# Nanobody variants against a biotin carboxyl carrier protein

The target was the biotin carboxyl carrier protein subunit of acetyl-CoA carboxylase from Peptoniphilaceae.

Target sequence: MILRAPLPGKILRLCFKSGEEVKKGDVLCILESMKMEISISAPIGGVLQWKVDEGAVVMRGEIITAVNPR

Starting nanobody, numbered sequentially along the chain: EVQLVESGGGLVQPGRSLTLSCAASGFTVSDYIMGWYRQAPGKQRELVAAIIQSSTNYADSVKGRFTISRDNAKNSIYLQMNSLRPEDTALYYCARIGSLYDQEDEVWGQGTQVTVSS

This is the structural model for those sequences.
């Protein structure tokens, strides 16, 4: 499952490493947009694979991560 | 067809409450970042509150007074506005701001007027 940035902004924090398992509802990263900090949570459980680095500036709709169910 | 229809605006006295509603059609609100913007005369449109998944965020000026919520069964979002002030007077817009899954344009409603008198 591919997750995209819902707003343009900056990735403030990645809360997991690529290859780690996450559970539905785990906060994956914090996106700063429009002076708001937006938590993006896992919609399903699975193995996380980052497509961006911490500190990256992202555009609306840019791919940020994948969560692949086991 | 994708549509957002706002309702619930009106004229209220300072200190009172209003609930704004936004009914969505043509898409599922829980798949998107949804929000409320407002625009006062002569000012730029500003984001007031946003909801994505189970996270909510607010502008500093409304924090503690306004609450955004989502009802997935009604495919709707709401803005509960408490302790209203004259400074909250504006045209309030519901918006589909972004998606976690797809690249899609923003969608806006027509707006509902909130006027807080005296």
């Amino acid at each position: 499952m591919i997750l995209r940035a819902p707003l343009p902004g900056k990735i403030l924090r990645l809360c997991f490493k690529s290859g780690e398992e996450v559970k539905k509802g785990d906060v994956l990263c914090i996106l700063e947009s429009m002076k708001m900090e937006i938590s993006i949570s896992a919609p399903i459980g699975g193995v996380l694979q980052w497509k961006v680095d911490e500190g990256a500036v992202v555009m609306r709709g840019e791919i940020i991560t994948a969560v692949n169910p086991r | 067809e994708v549509q957002l229809v706002e309702s619930g605006g009106g004229l209220v006295q300072p200190g009172r409450s209003l609930t704004l509603s936004c009914a969505a059609s043509g898409f599922t609100v829980s798949d998107y970042i949804m929000g409320w913007y407002r625009q006062a005369p002569g000012k730029q449109r500003e984001l007031v509150a946003a909801i994505i998944q189970s996270s909510t965020n607010y502008a500093d000026s409304v924090k503690g007074r306004f609450t955004i919520s989502r009802d997935n069964a009604k495919n709707s979002i709401y803005l509960q506005m408490n302790s209203l002030r004259p400074e909250d007077t504006a045209l309030y817009y519901c918006a589909r701001i972004g998606s976690l899954y797809d690249q899609e344009d923003e969608v806006w409603g027509q707006g509902t007027q909130v006027t807080v008198s005296s």

All structures and effects on binding were computed predictions, and none was tested by experiment.

## 1. Valine in place of Ile33

With valine in place of Ile33 in CDR1, the nanobody scored about level with the starting design, which remained the current lead. Both side chains rested against target Pro6, suggesting that this contact did not need isoleucine's extra carbon. Binder Glu104 also gained a backbone hydrogen bond to target Arg60.

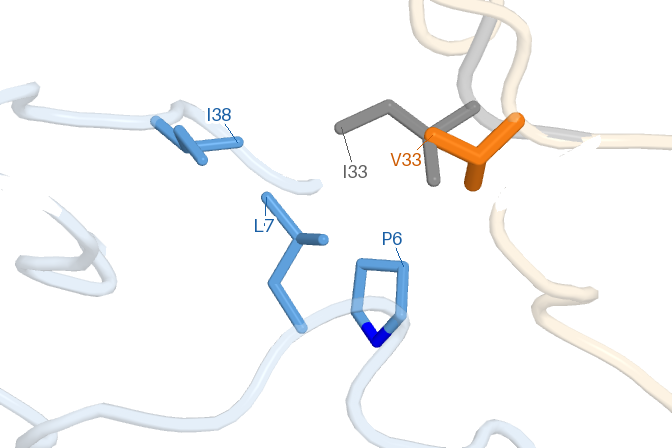
Valine (orange) in place of Ile33 (gray), with target Pro6, Leu7 and Ile38 (blue). Each close-up shows one of several predicted models, with close polar atoms joined by dashes; the text follows the consensus of the predictions, so the two can differ.

## 2. Aspartate in place of Ile33

Aspartate in place of Ile33 scored roughly even with the current lead and was not kept. It only grazed target Pro6, but binder Ile52 now packed against target Ile38, and binder Glu104 again bonded to target Arg60. These gains may have offset the reduced proline contact.

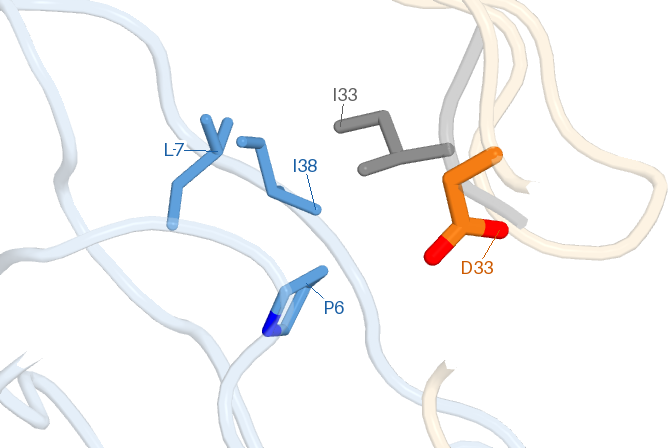
Aspartate in place of Ile33, with target Pro6, Leu7 and Ile38.

## 3. Aspartate in place of Leu100

In CDR3, aspartate in place of Leu100 scored far below the current lead. Leucine had lain against target Pro6 and shared a backbone-to-backbone hydrogen bond with target Arg4, whereas the variant could not be placed reliably. Burying a charge against the nonpolar proline ring was probably costly.

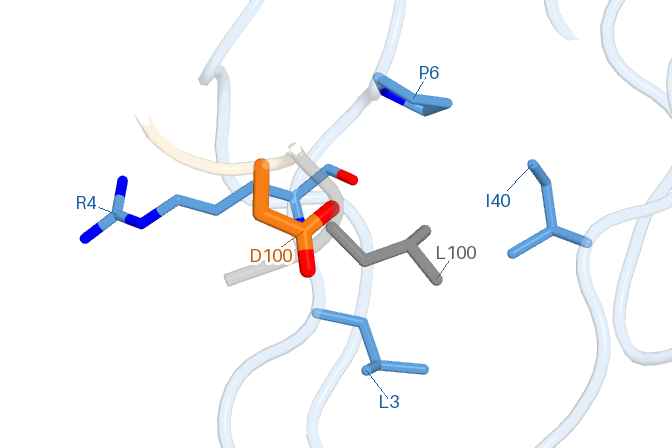
Aspartate in place of Leu100, with target Leu3, Arg4, Pro6 and Ile40.

## 4. Tyrosine in place of Glu106

The variant with tyrosine in place of Glu106 in CDR3 scored below the current lead. Glutamate had packed against target Arg60 and formed a salt bridge with it. The variant's binding position was uncertain, but a neutral ring cannot supply that charge pairing, which likely explained the decline.

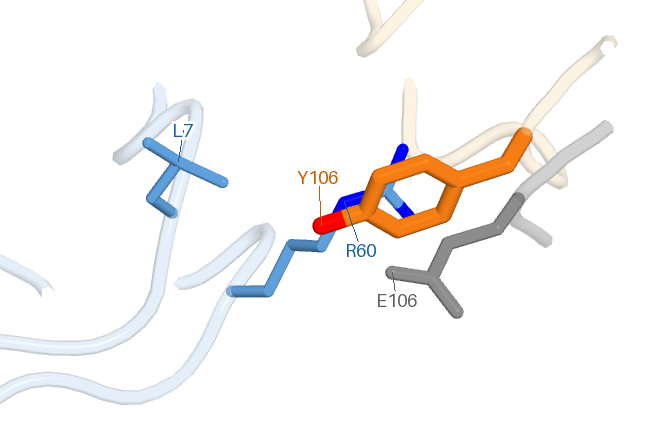
Tyrosine in place of Glu106, with target Leu7 and Arg60.

## 5. Leucine in place of Ile97

Leucine in place of Ile97 in CDR3 scored about the same as the current lead and was set aside. It retained the packing against target Leu7 but lost a backbone hydrogen bond to target Arg60. Either aliphatic side chain appeared to suit this hydrophobic spot.

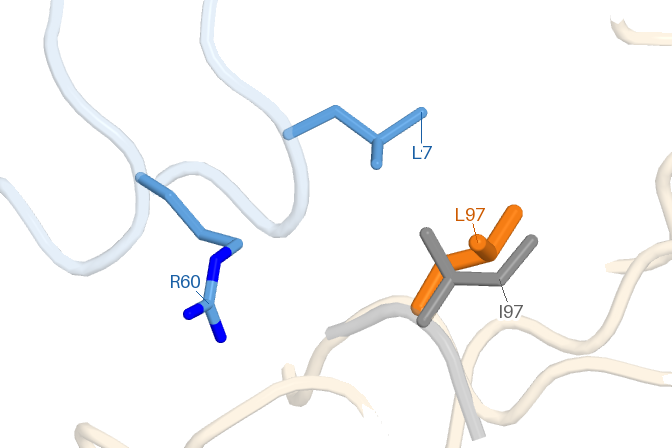
Leucine in place of Ile97, with target Leu7 and Arg60.

## 6. Lysine in place of Tyr101

With lysine in place of Tyr101 in CDR3, the design scored below the current lead. Tyrosine had contacted target Leu3 and Pro43 and made a backbone hydrogen bond to target Arg4. No dependable arrangement emerged for lysine, whose flexible, charged chain was presumably a poor substitute for a broad ring on nonpolar residues.

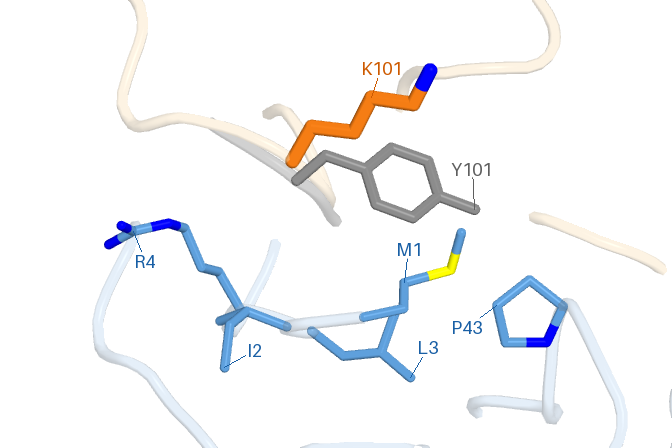
Lysine in place of Tyr101, overlaid on the earlier design's pose, with target Leu3, Arg4 and Pro43.

## 7. Serine in place of Asp102

Serine in place of Asp102 in CDR3 scored above the current lead, and the change was carried forward. Both residues only brushed target Arg4. The change removed a negative charge at the edge of the interface, but the contacts did not explain the gain.

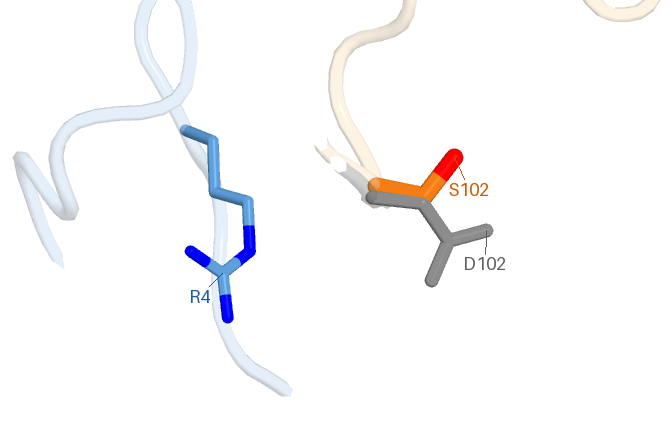
Serine in place of Asp102, with target Arg4.

## 8. Aspartate in place of Ser55

In CDR2, aspartate in place of Ser55 scored below the current lead, which now carried Ser102. Contact with target Ser39 was marginal before and after, leaving the cause unclear. One possibility was repulsion from target Glu37 on the same strand.

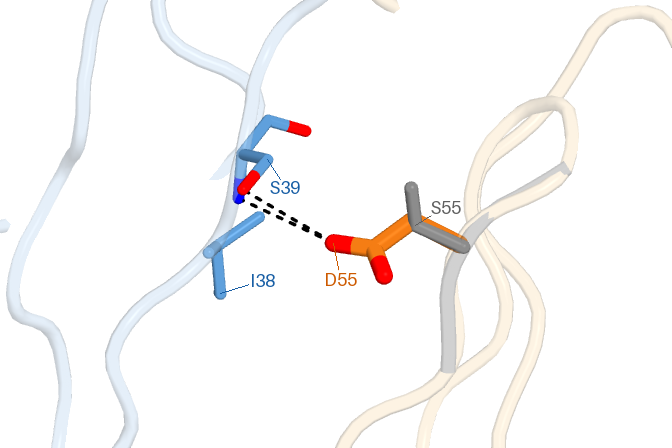
Aspartate in place of Ser55, with target Ile38 and Ser39.

## 9. Leucine in place of Ile52

The design with leucine in place of Ile52 in CDR2 scored above the current lead and replaced it. Isoleucine had lightly touched target Pro6, Ile38 and Ser39, and leucine extended that faint contact to target Ile40. Branching farther from the backbone may have fitted this largely hydrophobic patch better.

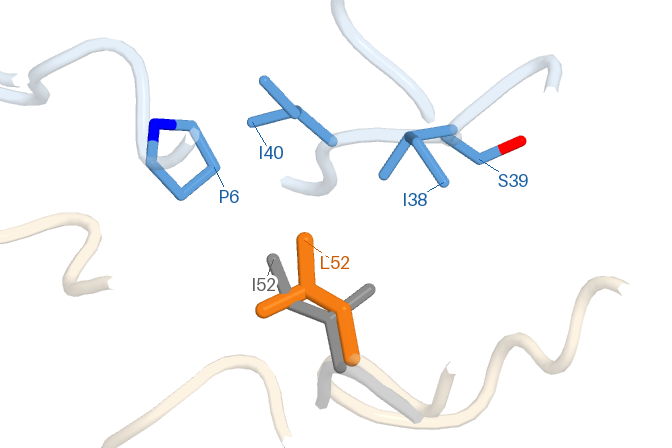
Leucine in place of Ile52, with target Pro6, Ile38, Ser39 and Ile40.

## 10. Histidine in place of Gln53

Histidine in place of Gln53 in CDR2 scored far below the current lead. Glutamine had packed against target Ser41 and hydrogen-bonded to its backbone, while histidine made no consistent contact. A hydrogen bond from binder Asn57 to the backbone of target Glu37 also disappeared. The ring probably could not reproduce the reach and geometry of the flexible amide side chain.

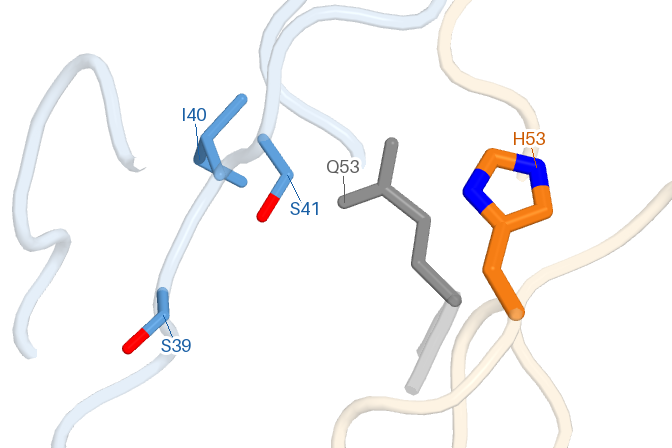
Histidine in place of Gln53, with target Ser39, Ile40 and Ser41.

## 11. Aspartate in place of Ser99

This round put aspartate in place of Ser99 in CDR3 and scored far below the current lead. Serine had skimmed target Arg4, Ala5 and Pro6, and the variant had no reliable placement. A larger, charged group may have been hard to accommodate so near the target, even with an arginine close by.

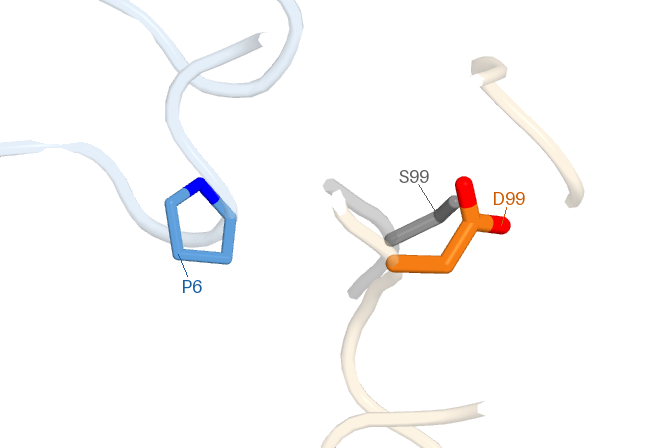
Aspartate in place of Ser99, with target Pro6.

## 12. Isoleucine in place of Gly98

With isoleucine in place of Gly98 in CDR3, the nanobody scored far below the current lead. Glycine had made only glancing contact with target Pro6 and Arg60, and the modeled complex became uncertain without it. The loop may have needed glycine's small size or its unusual backbone freedom.

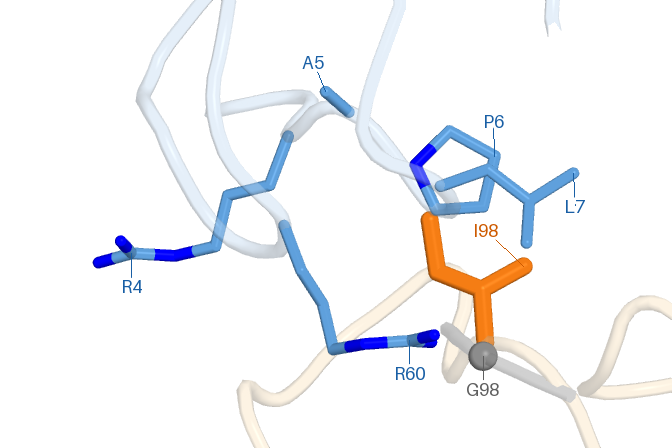
Isoleucine in place of Gly98, overlaid on the earlier design's pose, with target Pro6, Leu7 and Arg60.

## 13. Tryptophan in place of Glu106

Tryptophan in place of Glu106 scored far below the current lead. It removed the carboxylate that had paired with target Arg60, and no trustworthy binding position was found. Together with the tyrosine round, this suggested that aromatic bulk could not replace the salt bridge.

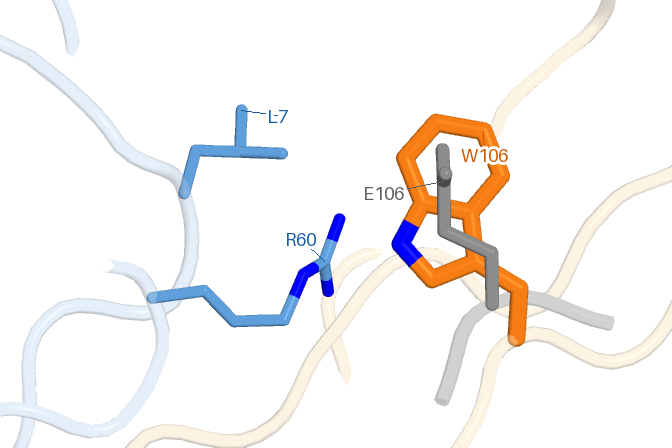
Tryptophan in place of Glu106, with target Leu7 and Arg60.

## 14. Phenylalanine in place of Leu52

The variant carrying phenylalanine in place of Leu52 scored below the current lead. The ring packed against target Ile40, which leucine had only grazed, but binder Tyr37 lost its packing with target Met34, as did binder Asn57 with target Ile38. The larger residue seemed to gain local contact by displacing other parts of the interface.

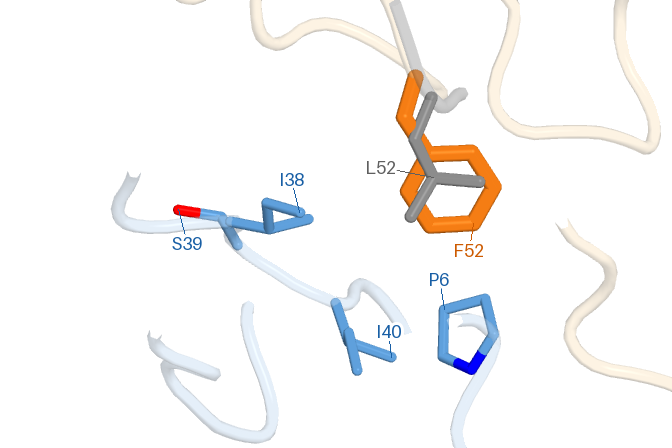
Phenylalanine in place of Leu52, with target Pro6, Ile38, Ser39 and Ile40.

## 15. Tyrosine in place of Gln53

Tyrosine in place of Gln53 scored below the current lead. It settled against target Pro43, giving up glutamine's packing and hydrogen bond at target Ser41. Binder Ser55 gained a hydrogen bond to that serine, while binder Asn57 gained packing with target Glu37 and a bond to the backbone of target Ser39. These additions apparently did not make up for the glutamine contact.

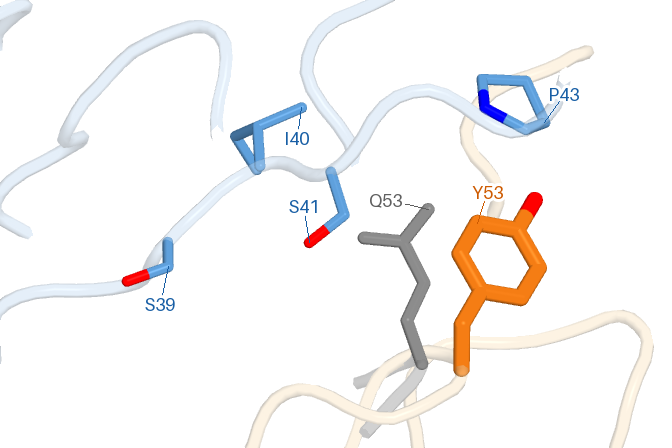
Tyrosine in place of Gln53, with target Ser39, Ile40, Ser41 and Pro43.

## 16. Valine in place of Leu100

With valine in place of Leu100, the design scored below the current lead. The backbone bond to target Arg4 and the contact with target Pro6 survived. However, leucine in the current lead also reached target Ile40, and the shorter valine did not, which probably accounted for the drop.

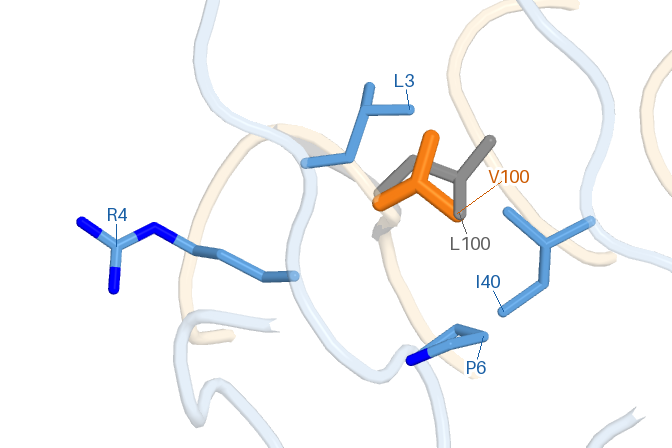
Valine in place of Leu100, with target Leu3, Arg4, Pro6 and Ile40.

## 17. Tryptophan in place of Glu104

In CDR3, tryptophan in place of Glu104 scored far below the current lead. Glutamate had scarcely met target Arg60, whereas tryptophan pressed against both it and target Pro6. Meanwhile, binder Ile97 lost its backbone hydrogen bond to that arginine, and binder Gln103 lost its packing with target Gly61. The bulky ring may have unseated the surrounding loop.

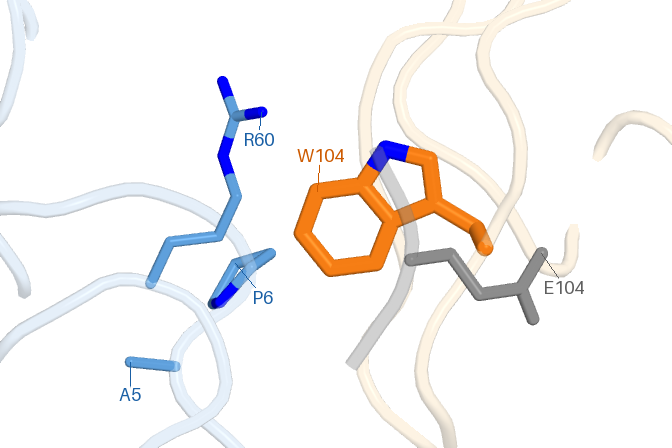
Tryptophan in place of Glu104, with target Ala5, Pro6 and Arg60.

## 18. Leucine in place of Gly98

Leucine in place of Gly98 scored far below the current lead. Glycine's light contact with target Pro6 and Arg60 again gave way to a poorly defined complex. Since leucine and isoleucine fared alike, added bulk or lost flexibility was a likelier cause than branching pattern.

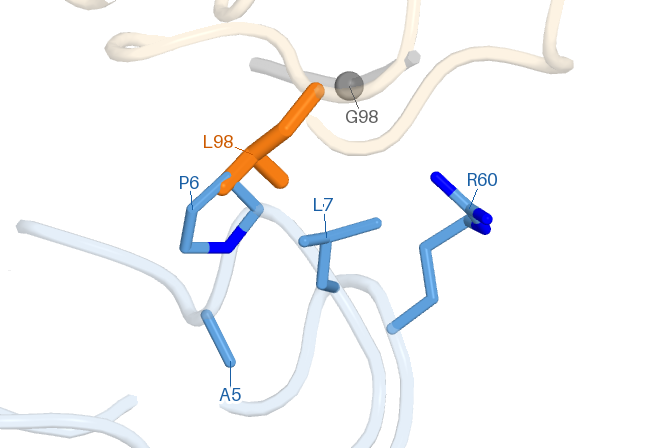
Leucine in place of Gly98, overlaid on the earlier design's pose, with target Pro6, Leu7 and Arg60.

## 19. Serine in place of Asn57

Serine in place of Asn57 in CDR2 scored above the current lead and was kept. It preserved the hydrogen bond to the backbone of target Glu37 while shedding asparagine's packing against target Met36 and Ile38. The smaller residue may have made that bond with less strain, although the contacts alone did not explain the improvement.

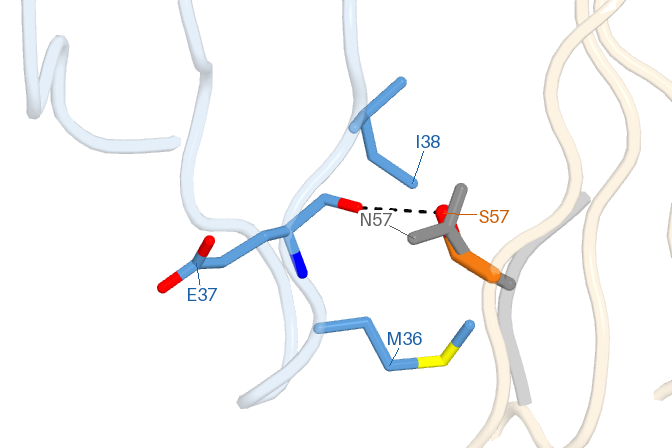
Serine in place of Asn57, with target Met36, Glu37 and Ile38.

## Final design and predicted preferences

The best design combined leucine in place of Ile52, serine in place of Asn57 and serine in place of Asp102. It scored far above the starting nanobody, and its interface was modeled with confidence.

Final sequence: EVQLVESGGGLVQPGRSLTLSCAASGFTVSDYIMGWYRQAPGKQRELVAAILQSSTSYADSVKGRFTISRDNAKNSIYLQMNSLRPEDTALYYCARIGSLYSQEDEVWGQGTQVTVSS

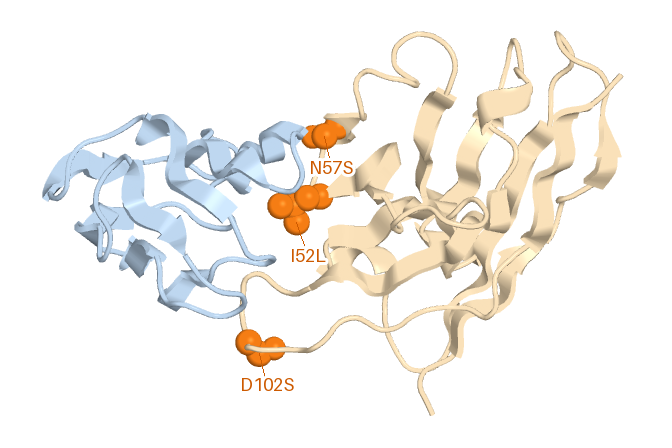
The final complex, with the target in pale blue, the binder in pale orange and side chains that differ from the start as orange spheres.

In CDR3, the predictions favored a hydrophobic residue at binder position 100 long enough to reach target Pro6 and Ile40, with its backbone bonded to target Arg4. They also favored tyrosine at 101 against target Leu3 and Pro43, glutamate at 106 paired with target Arg60, and either isoleucine or leucine at 97 against target Leu7. In CDR2, they preferred glutamine at 53 and serine at 57, bonded to the target backbone at Ser41 and Glu37 respectively, and leucine over isoleucine or phenylalanine at 52. Framework Leu47 lay against target Met34 and Met36 but was never varied, while binder position 33 tolerated both replacements tried.

The predictions disfavored bulky residues at binder position 98, tryptophan at 104, aromatic rings at 53 and 106, lysine at 101, and aspartate at 55, 99, 100 and 102. Lightly contacting positions could therefore still be restrictive, and extra packing from a large ring did not improve predicted binding when existing contacts were lost.